Engineer: How can an antibody cover a site where greasy side chains lie among charged ones, without stranding the polar groups it buries? The target is a bacterial ABM domain-containing protein.

Target: MVIEIATIYVKEEAEVEFVTDFAKGLEVLNRQPGCQGLRWGKRVEPELAYVLEVEWTNIEDHFNFRGTEDYVTFGGFFRQYLSQPPEVVHFEPDN

Starting Fv: VH: EVKLEESGGGLVQPGGSMKLSCAASGFIFSAYAMDWVRQSPEKGLEWVAEITDELEGYAIHYAESVKGRFTVSRDDSKSSVYLQMNSLRAEDTGIYYCSGGYFRYWGQGTLVTVSA VL: QVVLTQSPGIMSASPGEKVTITCSASSSVSSMYWFQQKPGTSPKLWIYSTSHLASGVPARFRGSGSGTSYSLTISRMEAEDAATYYCQQHSSFTFTFGGGTKLEIK

Predicted complex (target, then binder):
């Protein structure tokens, strides 16, 4: 099991549209093979950002998603609202 | 139709440098990670480097055999990915393929020959 | 780094024969990808995520396996199946290939 953490930086003027459209995009992500669950929310620290946490059965499930048409559809919901590229890391939980 | 076209290969001396390019069309280039894979008679297929798309943070990974010598980059406005190769060695000789969509799309390859 | 060892390195098969190509990993991987390559052409994704056939791949091909042991099987060899087959793993941020199996028709 691998946890993906994505920090998503959003243009201030687009936050409302981002929240609405990102939620739709997450329905695409939630149905992907190996996606065991996800949660997301606004970062508490002052710089506007959202954090997405995804549980993948294996890291290969995330890599495989990146090669699909669904991945393009997913990104198309929200990429226009980004102020900079997301930061993405993966970790294997100890517990 | 997805099309990937590599260029920039040729003959180079050991210790030399070379830059490969790959121009893409027929898909939303900015949405896909791009990889370089090389092939030689002695080693077969060998993954070299990856640069991910914007949504994955433009993350870069290298094969251990090329770390510190090769640099991958992309220019989404030109739908292109590049491989800067420095300190070339004889074992870097091979056909270099550009690949996208996590190995779903492949170009025709460009030959790199490192020989004295 | 995960090392993939393919067996056999070269083999021949008559039309209609069942063919099995194996790929052994030095440590456990979660799935296997397979590529077909004919002389003078680029590799083609053939089987992904262990058992799923890529678009246009004939139904006579099958992929199977888990852990450290994976295989590509052709139920009945045909002349157009003569090619080199490579396995590839995606279990980390390095995407290593096997050494290839050259399959000849005879």
């Amino acid at each position: 099991m691998v946890i993906e953490i994505a920090t998503i930086y959003v243009k201030e003027e687009a936050e409302v549209e981002f929240v609405t459209d990102f939620a739709k995009g997450l329905e695409v992500l939630n149905r992907q093979p190996g996606c065991q669950g996800l949660r997301w929310g606004k970062r508490v620290e002052p710089e506007l950002a959202y954090v997405l946490e995804v549980e993948w059965t294996n890291i290969e499930d995330h890599f495989n998603f990146r090669g699909t048409e669904d991945y393009v559809t997913f990104g198309g919901f929200f990429r226009q609202y980004l102020s900079q590229p997301p930061e993405v890391v993966h970790f294997e939980p100890d517990n | 139709e997805v099309k990937l076209e590599e260029s920039g290969g040729g003959l180079v001396q050991p210790g030399g440098s070379m830059k490969l390019s790959c121009a893409a069309s027929g898909f939303i280039f900015s949405a896909y990670a791009m990889d370089w894979v090389r092939q030689s008679p002695e080693k077969g297929l060998e993954w070299v480097a990856e640069i991910t798309d914007e949504l994955e943070g433009y993350a870069i990974h290298y094969a251990e055999s090329v770390k510190g010598r090769f640099t991958v980059s992309r220019d989404d406005s030109k739908s292109s990915v590049y491989l800067q190769m420095n300190s070339l060695r004889a074992e870097d000789t091979g056909i270099y393929y550009c690949s996208g969509g996590y190995f779903r799309y492949w170009g025709q390859g460009t030959l790199v020959t490192v020989s004295a | 780094q995960v090392v993939l060892t393919q067996s056999p390195g070269i083999m021949s098969a008559s039309p209609g024969e069942k063919v099995t190509i194996t790929c052994s990993a030095s440590s456990s991987v979660s799935s296997m990808y397979w590529f077909q390559q004919k002389p003078g052409t680029s590799p083609k994704l053939w089987i992904y995520s262990t058992s799923h056939l890529a678009s246009g791949v004939p139904a006579r091909f099958r992929g199977s396996g888990s852990g450290t042991s994976y295989s590509l099987t052709i139920s009945r060899m045909e002349a157009e199946d003569a090619a080199t087959y490579y396995c590839q793993q995606h279990s980390s941020f390095t995407f290593t290939f096997g050494g290839g199996t050259k399959l000849e028709i005879k």

Analyst: Nothing here has been made or assayed; structures and outcomes alike are computed. H: and L: mark the antibody's heavy and light chains, each numbered sequentially, and unprefixed residues are the target's.

Engineer: H:Leu55, in CDR-H2, rests against Tyr71, Gly75, Phe78 and Arg79. What is expected of H:p.Leu55Phe?

Analyst: Probably much weaker binding. The ring loses Phe78, and H:Glu54 leaves Pro85. This hydrophobic spot may suit leucine's branched shape better.

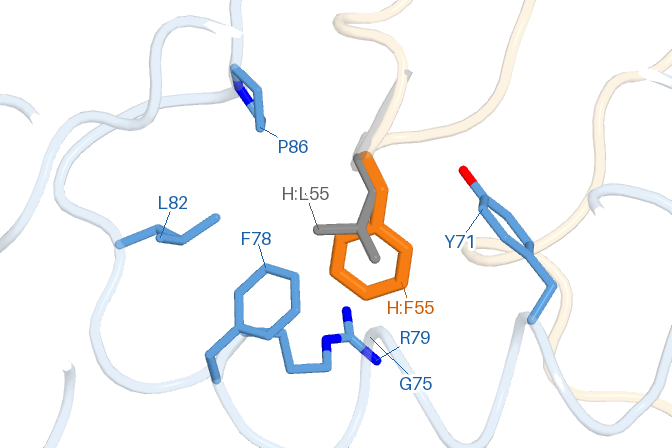
H:p.Leu55Phe near Tyr71, Phe78 and Arg79, with the old side chain gray, the new orange and the target blue. Throughout, dashed lines are the polar contacts of just the one model drawn; the discussion ignores those that don't recur across predictions.

Engineer: H:Asp53 hydrogen-bonds to Tyr71, while L:Ser91 grazes Ile59. Would H:p.Asp53Phe with L:p.Ser91Thr be worth keeping?

Analyst: No, predicted binding falls sharply, and the mutant has no reliable docked position. Phenylalanine cannot make that hydrogen bond, though either mutation could be responsible.

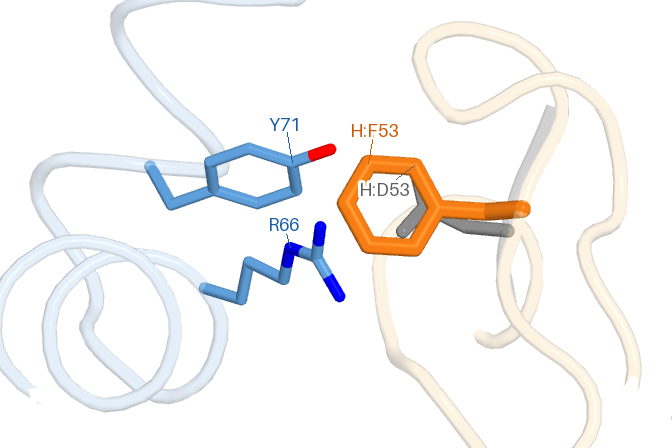
H:p.Asp53Phe laid onto the earlier pose, near Arg66 and Tyr71.

Engineer: H:Arg104, in CDR-H3, hydrogen-bonds to Asn64 and lies against Gly67. How would you describe the impact of H:p.Arg104Asn?

Analyst: Negligible, by prediction. The shorter asparagine only brushes Gly67, suggesting that arginine's bond is dispensable here.

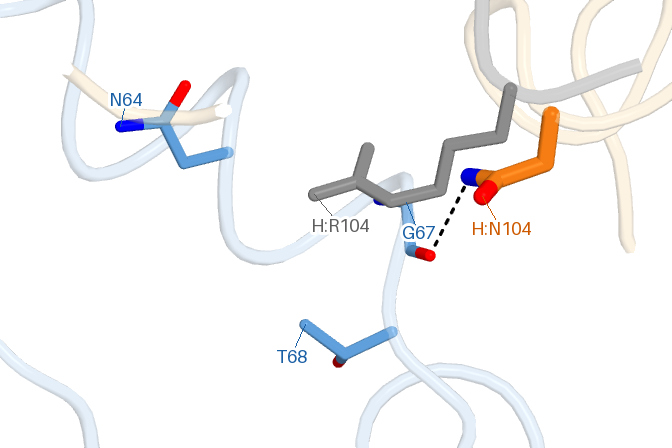
H:p.Arg104Asn near Asn64 and Gly67.

Engineer: L:Tyr33 hydrogen-bonds to Asn64, and L:Ser91 skims Ile59. What is expected of L:p.Tyr33Met with L:p.Ser91Pro?

Analyst: Probably unchanged binding. Methionine meets Glu60 and proline makes no lasting contact. L:Tyr48 settles against Asn64, perhaps offsetting the lost bond.

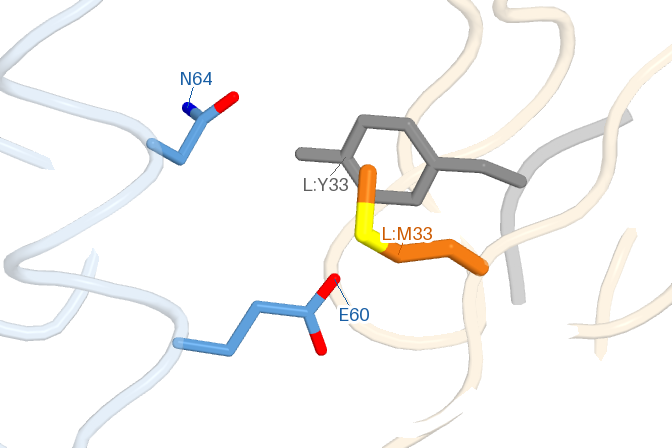
L:p.Tyr33Met near Glu60 and Asn64.

Engineer: H:Glu56 hydrogen-bonds to His62 and Tyr71 and touches Arg66, but sits near the like-charged Glu4. Is H:p.Glu56Tyr worth adopting?

Analyst: No, modelled binding declines steeply. Tyrosine reaches Val88 and His90 but gives up both original hydrogen bonds, while H:Glu54 and H:Leu55 lose contacts. Its bulk plausibly displaces the loop.

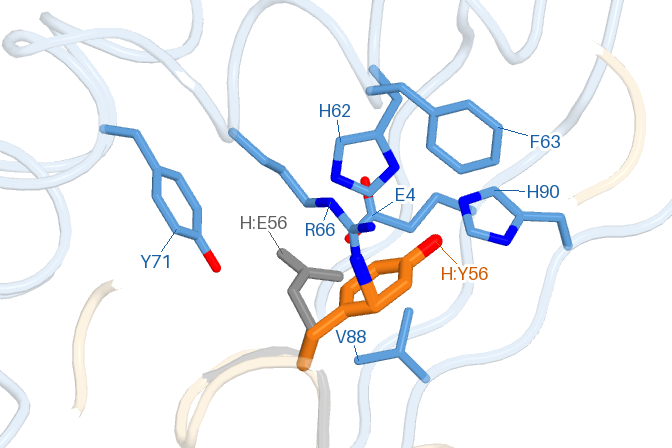
H:p.Glu56Tyr among His62, Arg66, Val88 and His90.

Engineer: H:Gly57 lightly touches Pro85 and Pro86, and L:His90, in CDR-L3, contacts Glu60. What impact do H:p.Gly57Ser and L:p.His90Leu have together?

Analyst: Positive, the prediction says, and this becomes the baseline. Serine hydrogen-bonds to the backbone of Pro86 and Val88, and leucine gives Phe63 a hydrophobic partner. Either could explain the gain.

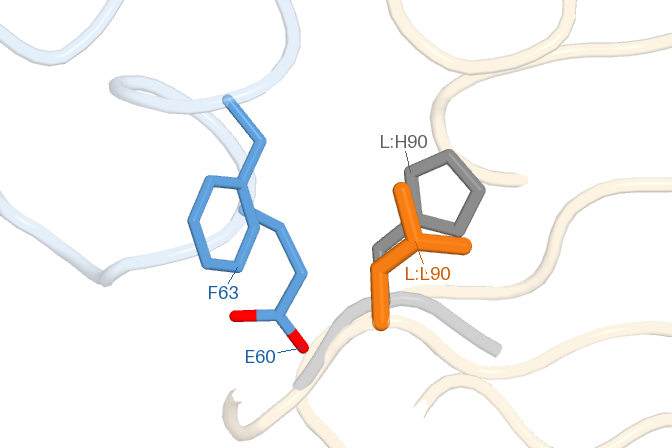
L:p.His90Leu near Glu60 and Phe63.

Engineer: L:Ser30, in CDR-L1, touches Asn58, and its backbone bonds to Glu60. What is expected of L:p.Ser30Gly?

Analyst: Probably improved binding, so it joins the baseline. The backbone bond survives, L:Phe93 regains Ile59, and H:Glu56 bonds to Tyr71 again. Glycine may let the loop settle more comfortably.

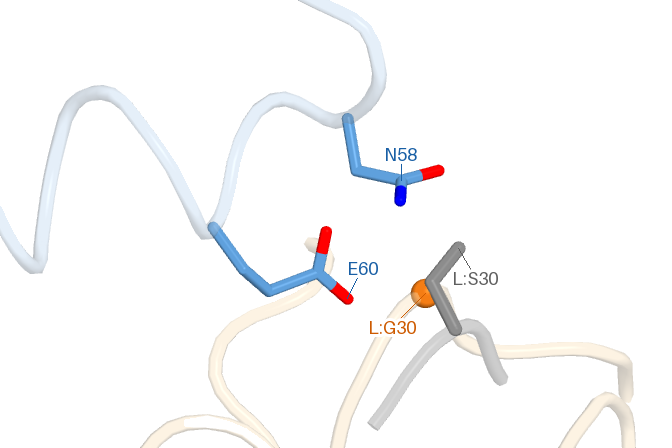
L:p.Ser30Gly near Asn58 and Glu60.

Engineer: L:Phe93 covers Ile59 and Phe63. Would L:p.Phe93Met be worth keeping?

Analyst: Not especially; predicted binding barely moves. Methionine keeps only Phe63, so a hydrophobic side chain seems sufficient without a ring.

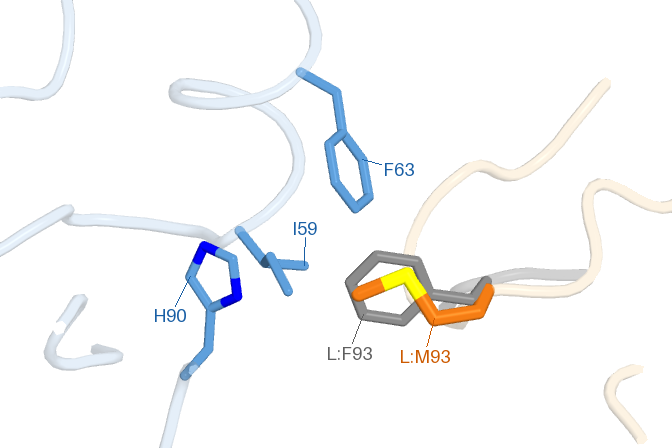
L:p.Phe93Met near Ile59 and Phe63.

Engineer: H:Thr52 just reaches Arg66. How would you describe the impact of H:p.Thr52Met?

Analyst: Negative, by prediction. Methionine leans on Arg66, but H:Glu56 loses its bonds to His62 and Tyr71, and H:Ser57 its bond to Val88. The longer side chain probably crowds this polar network.

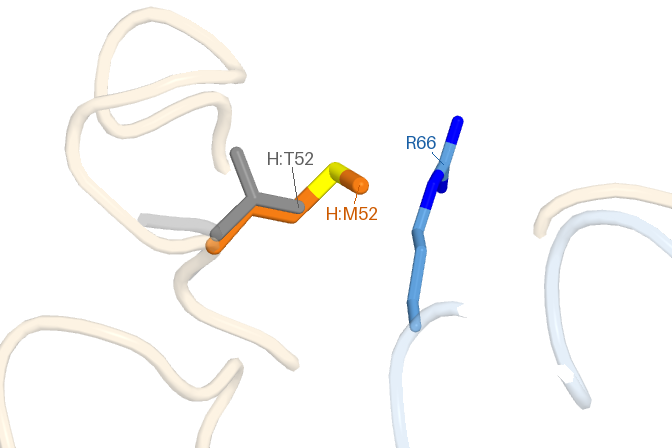
H:p.Thr52Met beside Arg66.

Engineer: H:Asp53 bonds to and lies against Tyr71, while H:Arg104 bonds to Asn64 and the Gly67 backbone. What is expected of H:p.Asp53Asn with H:p.Arg104Lys?

Analyst: Probably diminished binding. The bonds to Tyr71 and Gly67 persist, but both lysine and L:Tyr33 miss Asn64. Since H:Arg104 was replaceable earlier, the lost aspartate charge is a suspect, though neither mutation is isolated.

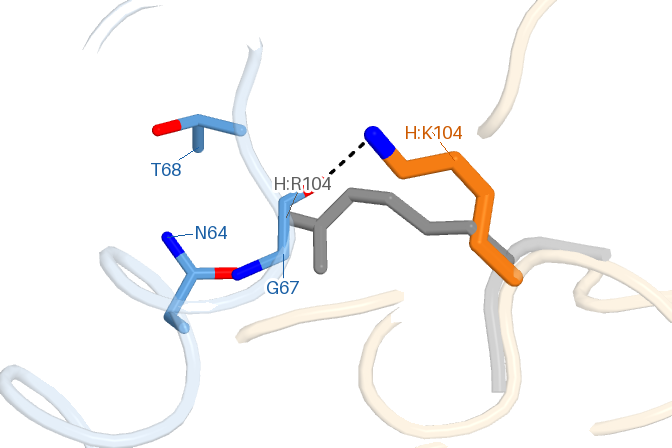
H:p.Arg104Lys near Asn64 and Gly67.

Engineer: L:Ser31 bonds to Glu60 through its backbone. Is L:p.Ser31His worth adopting?

Analyst: Not especially; computed binding is much the same. Histidine adds a bond to Asp61, but L:Tyr33 releases Asn64 and L:Leu90 leaves Phe63, which may cancel the gain.

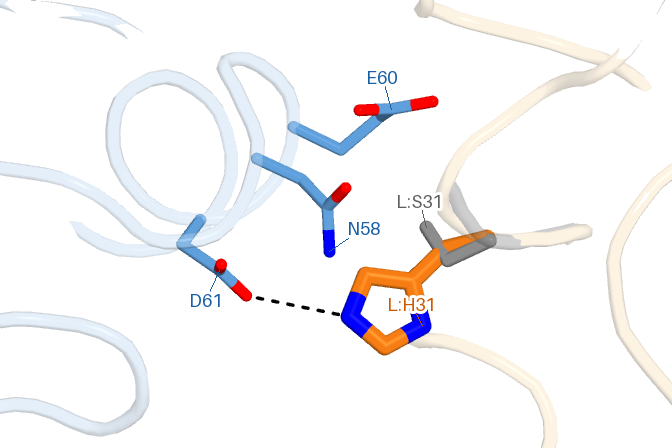
L:p.Ser31His near Glu60 and Asp61.

Engineer: H:Gly101 grazes Gly67, while H:Tyr102 touches Phe63 and hydrogen-bonds to Arg66. What impact do H:p.Gly101Ala and H:p.Tyr102Met have together?

Analyst: Positive in the model, and both enter the baseline. Both reach Gly67, methionine also covers Phe63 and Arg66, and H:Glu50 replaces H:Glu56 as Arg66's salt-bridge partner. Having no side chain, Gly67 probably leaves helix surface that nonpolar groups can fill, but the credit cannot be divided.

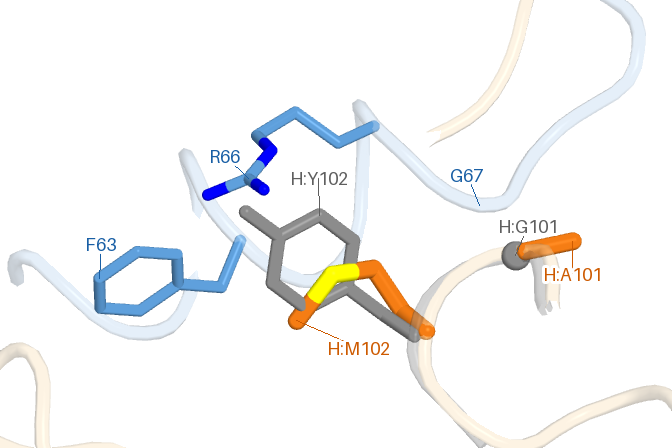
H:p.Gly101Ala and H:p.Tyr102Met against Phe63, Arg66 and Gly67.

Engineer: H:Glu56 now bonds to His62 and touches Arg66, still near Glu4. What is expected of H:p.Glu56Gln?

Analyst: Probably unchanged binding. Glutamine removes the like charge and bonds to Arg66 and Tyr71, but the His62 bond and H:Glu50's salt bridge go. With tyrosine in mind, size seems to matter more than charge here.

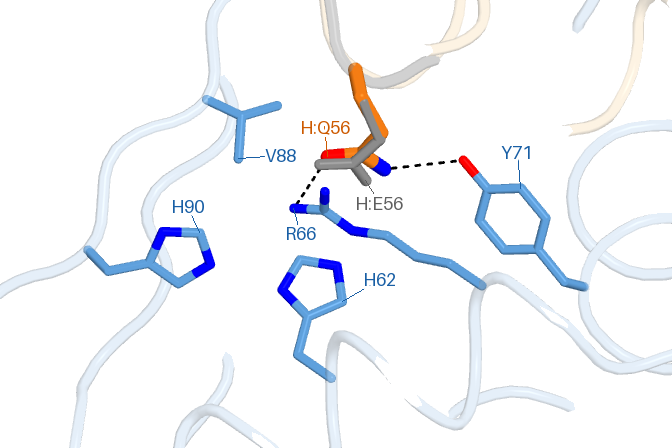
H:p.Glu56Gln among His62, Arg66 and Tyr71.

Engineer: H:Asp53 still holds Tyr71, and L:Ser92 brushes Phe63. Would H:p.Asp53Glu with L:p.Ser92Ala be worth keeping?

Analyst: Not especially; predicted binding holds level. Glutamate keeps Tyr71 and adds a salt bridge to Arg79, while alanine makes no stable contact. Solvent-exposed ion pairs often contribute little, which may apply here.

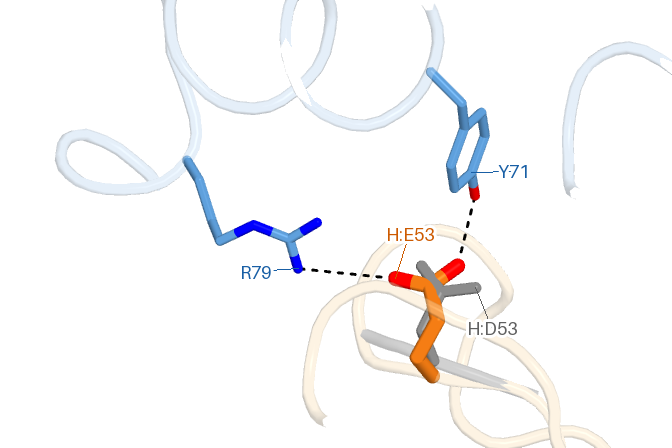
H:p.Asp53Glu near Tyr71 and Arg79.

Engineer: H:Ala31, in CDR-H1, touches Val72, and L:Leu90 touches Phe63. How would you describe H:p.Ala31Asn with L:p.Leu90Met?

Analyst: Negligible in its predicted effect. Each keeps its partner, suggesting some latitude at both positions.

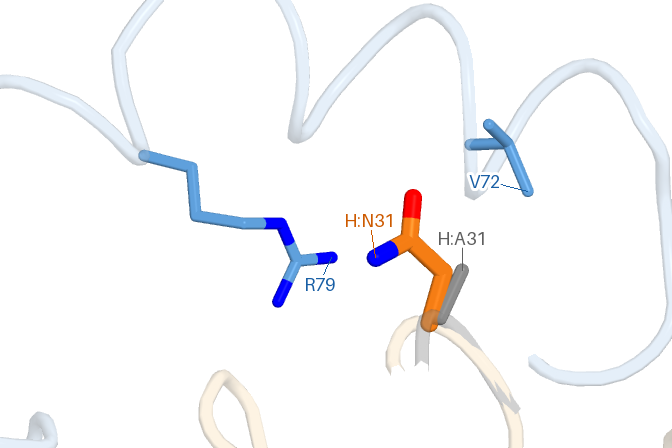
H:p.Ala31Asn near Val72 and Arg79.

Engineer: H:Met102 spans Phe63, Arg66 and Gly67, and L:Gly30 has its backbone bond to Glu60. What is expected of H:p.Met102Ile with L:p.Gly30Tyr?

Analyst: Probably diminished binding. Isoleucine and L:Leu90 both lose Phe63, and tyrosine trades the Glu60 bond for contact with Asn58. Uncovering Phe63 or stiffening CDR-L1 could each be costly.

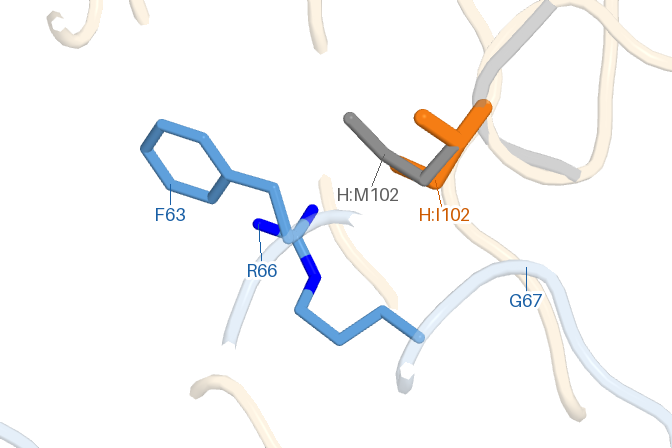
H:p.Met102Ile near Phe63, Arg66 and Gly67.

Engineer: H:Ser30 only skims Arg79. Is H:p.Ser30Gly worth adopting?

Analyst: Not especially; modelled binding hardly changes. Glycine is just as marginal, as expected at the interface's edge.

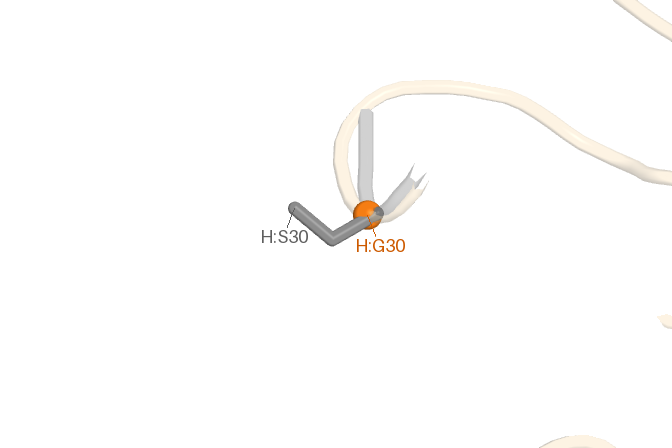
H:p.Ser30Gly, with no target residue close enough to be drawn.

Engineer: H:Asp53 bonds to Tyr71, and H:Leu55 rests on Tyr71, Phe78 and Arg79. What impact do H:p.Asp53Tyr and H:p.Leu55Val have together?

Analyst: Strongly negative, by prediction. Tyrosine preserves the Tyr71 bond, but valine loses Phe78 and Arg79 and barely reaches Tyr71. Valine is probably too short, though the new ring may share the blame.

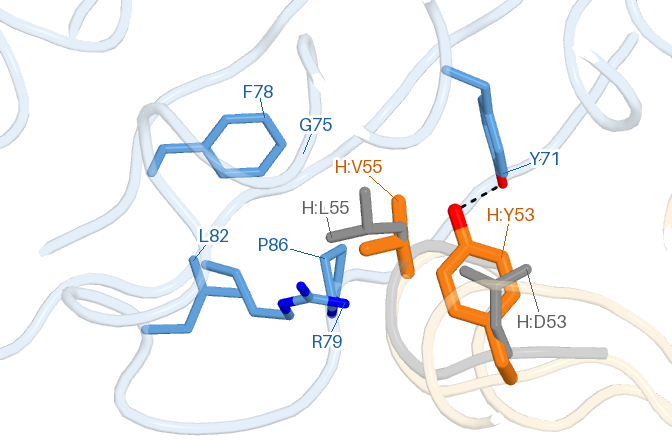
H:p.Leu55Val, made with H:p.Asp53Tyr, near Tyr71, Phe78 and Arg79.

Engineer: Which design comes out best?

Analyst: The baseline carrying H:p.Gly57Ser, H:p.Gly101Ala, H:p.Tyr102Met, L:p.Ser30Gly and L:p.His90Leu. It is predicted to bind far better than the start, with a confidently modelled interface.

Final Fv: VH: EVKLEESGGGLVQPGGSMKLSCAASGFIFSAYAMDWVRQSPEKGLEWVAEITDELESYAIHYAESVKGRFTVSRDDSKSSVYLQMNSLRAEDTGIYYCSGAMFRYWGQGTLVTVSA VL: QVVLTQSPGIMSASPGEKVTITCSASSSVGSMYWFQQKPGTSPKLWIYSTSHLASGVPARFRGSGSGTSYSLTISRMEAEDAATYYCQQLSSFTFTFGGGTKLEIK

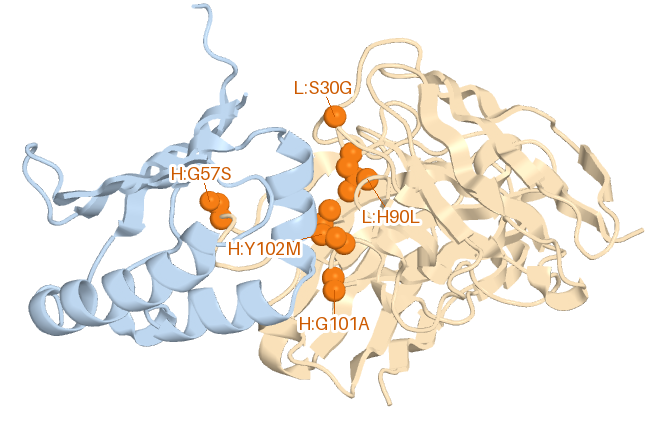
The final complex, with the target pale blue, the binder pale orange and side chains that differ from the start as orange spheres.

Engineer: So what does this target want from a binder?

Analyst: The predictions favor hydrophobic cover on two patches. H:Leu55 fits against Tyr71, Phe78 and Arg79. H:Ala101 and H:Met102 lie over Gly67, with the methionine joining L:Leu90, L:Phe93 and L:Phe95 around Phe63.

On the polar side, they favor an acidic residue at H:53 for Tyr71, H:Glu50 opposite Arg66, glutamate or glutamine at H:56, and H:Ser57 bonding to the target backbone. Glycine suits L:30, where the backbone meets Glu60.

They disfavor extra bulk in CDR-H2, namely methionine at H:52, phenylalanine at H:55 and tyrosine at H:56. Rings at H:53 and valine at H:55 also look risky, though they appear only in paired mutations. A new contact seems to offer little when neighboring residues lose theirs.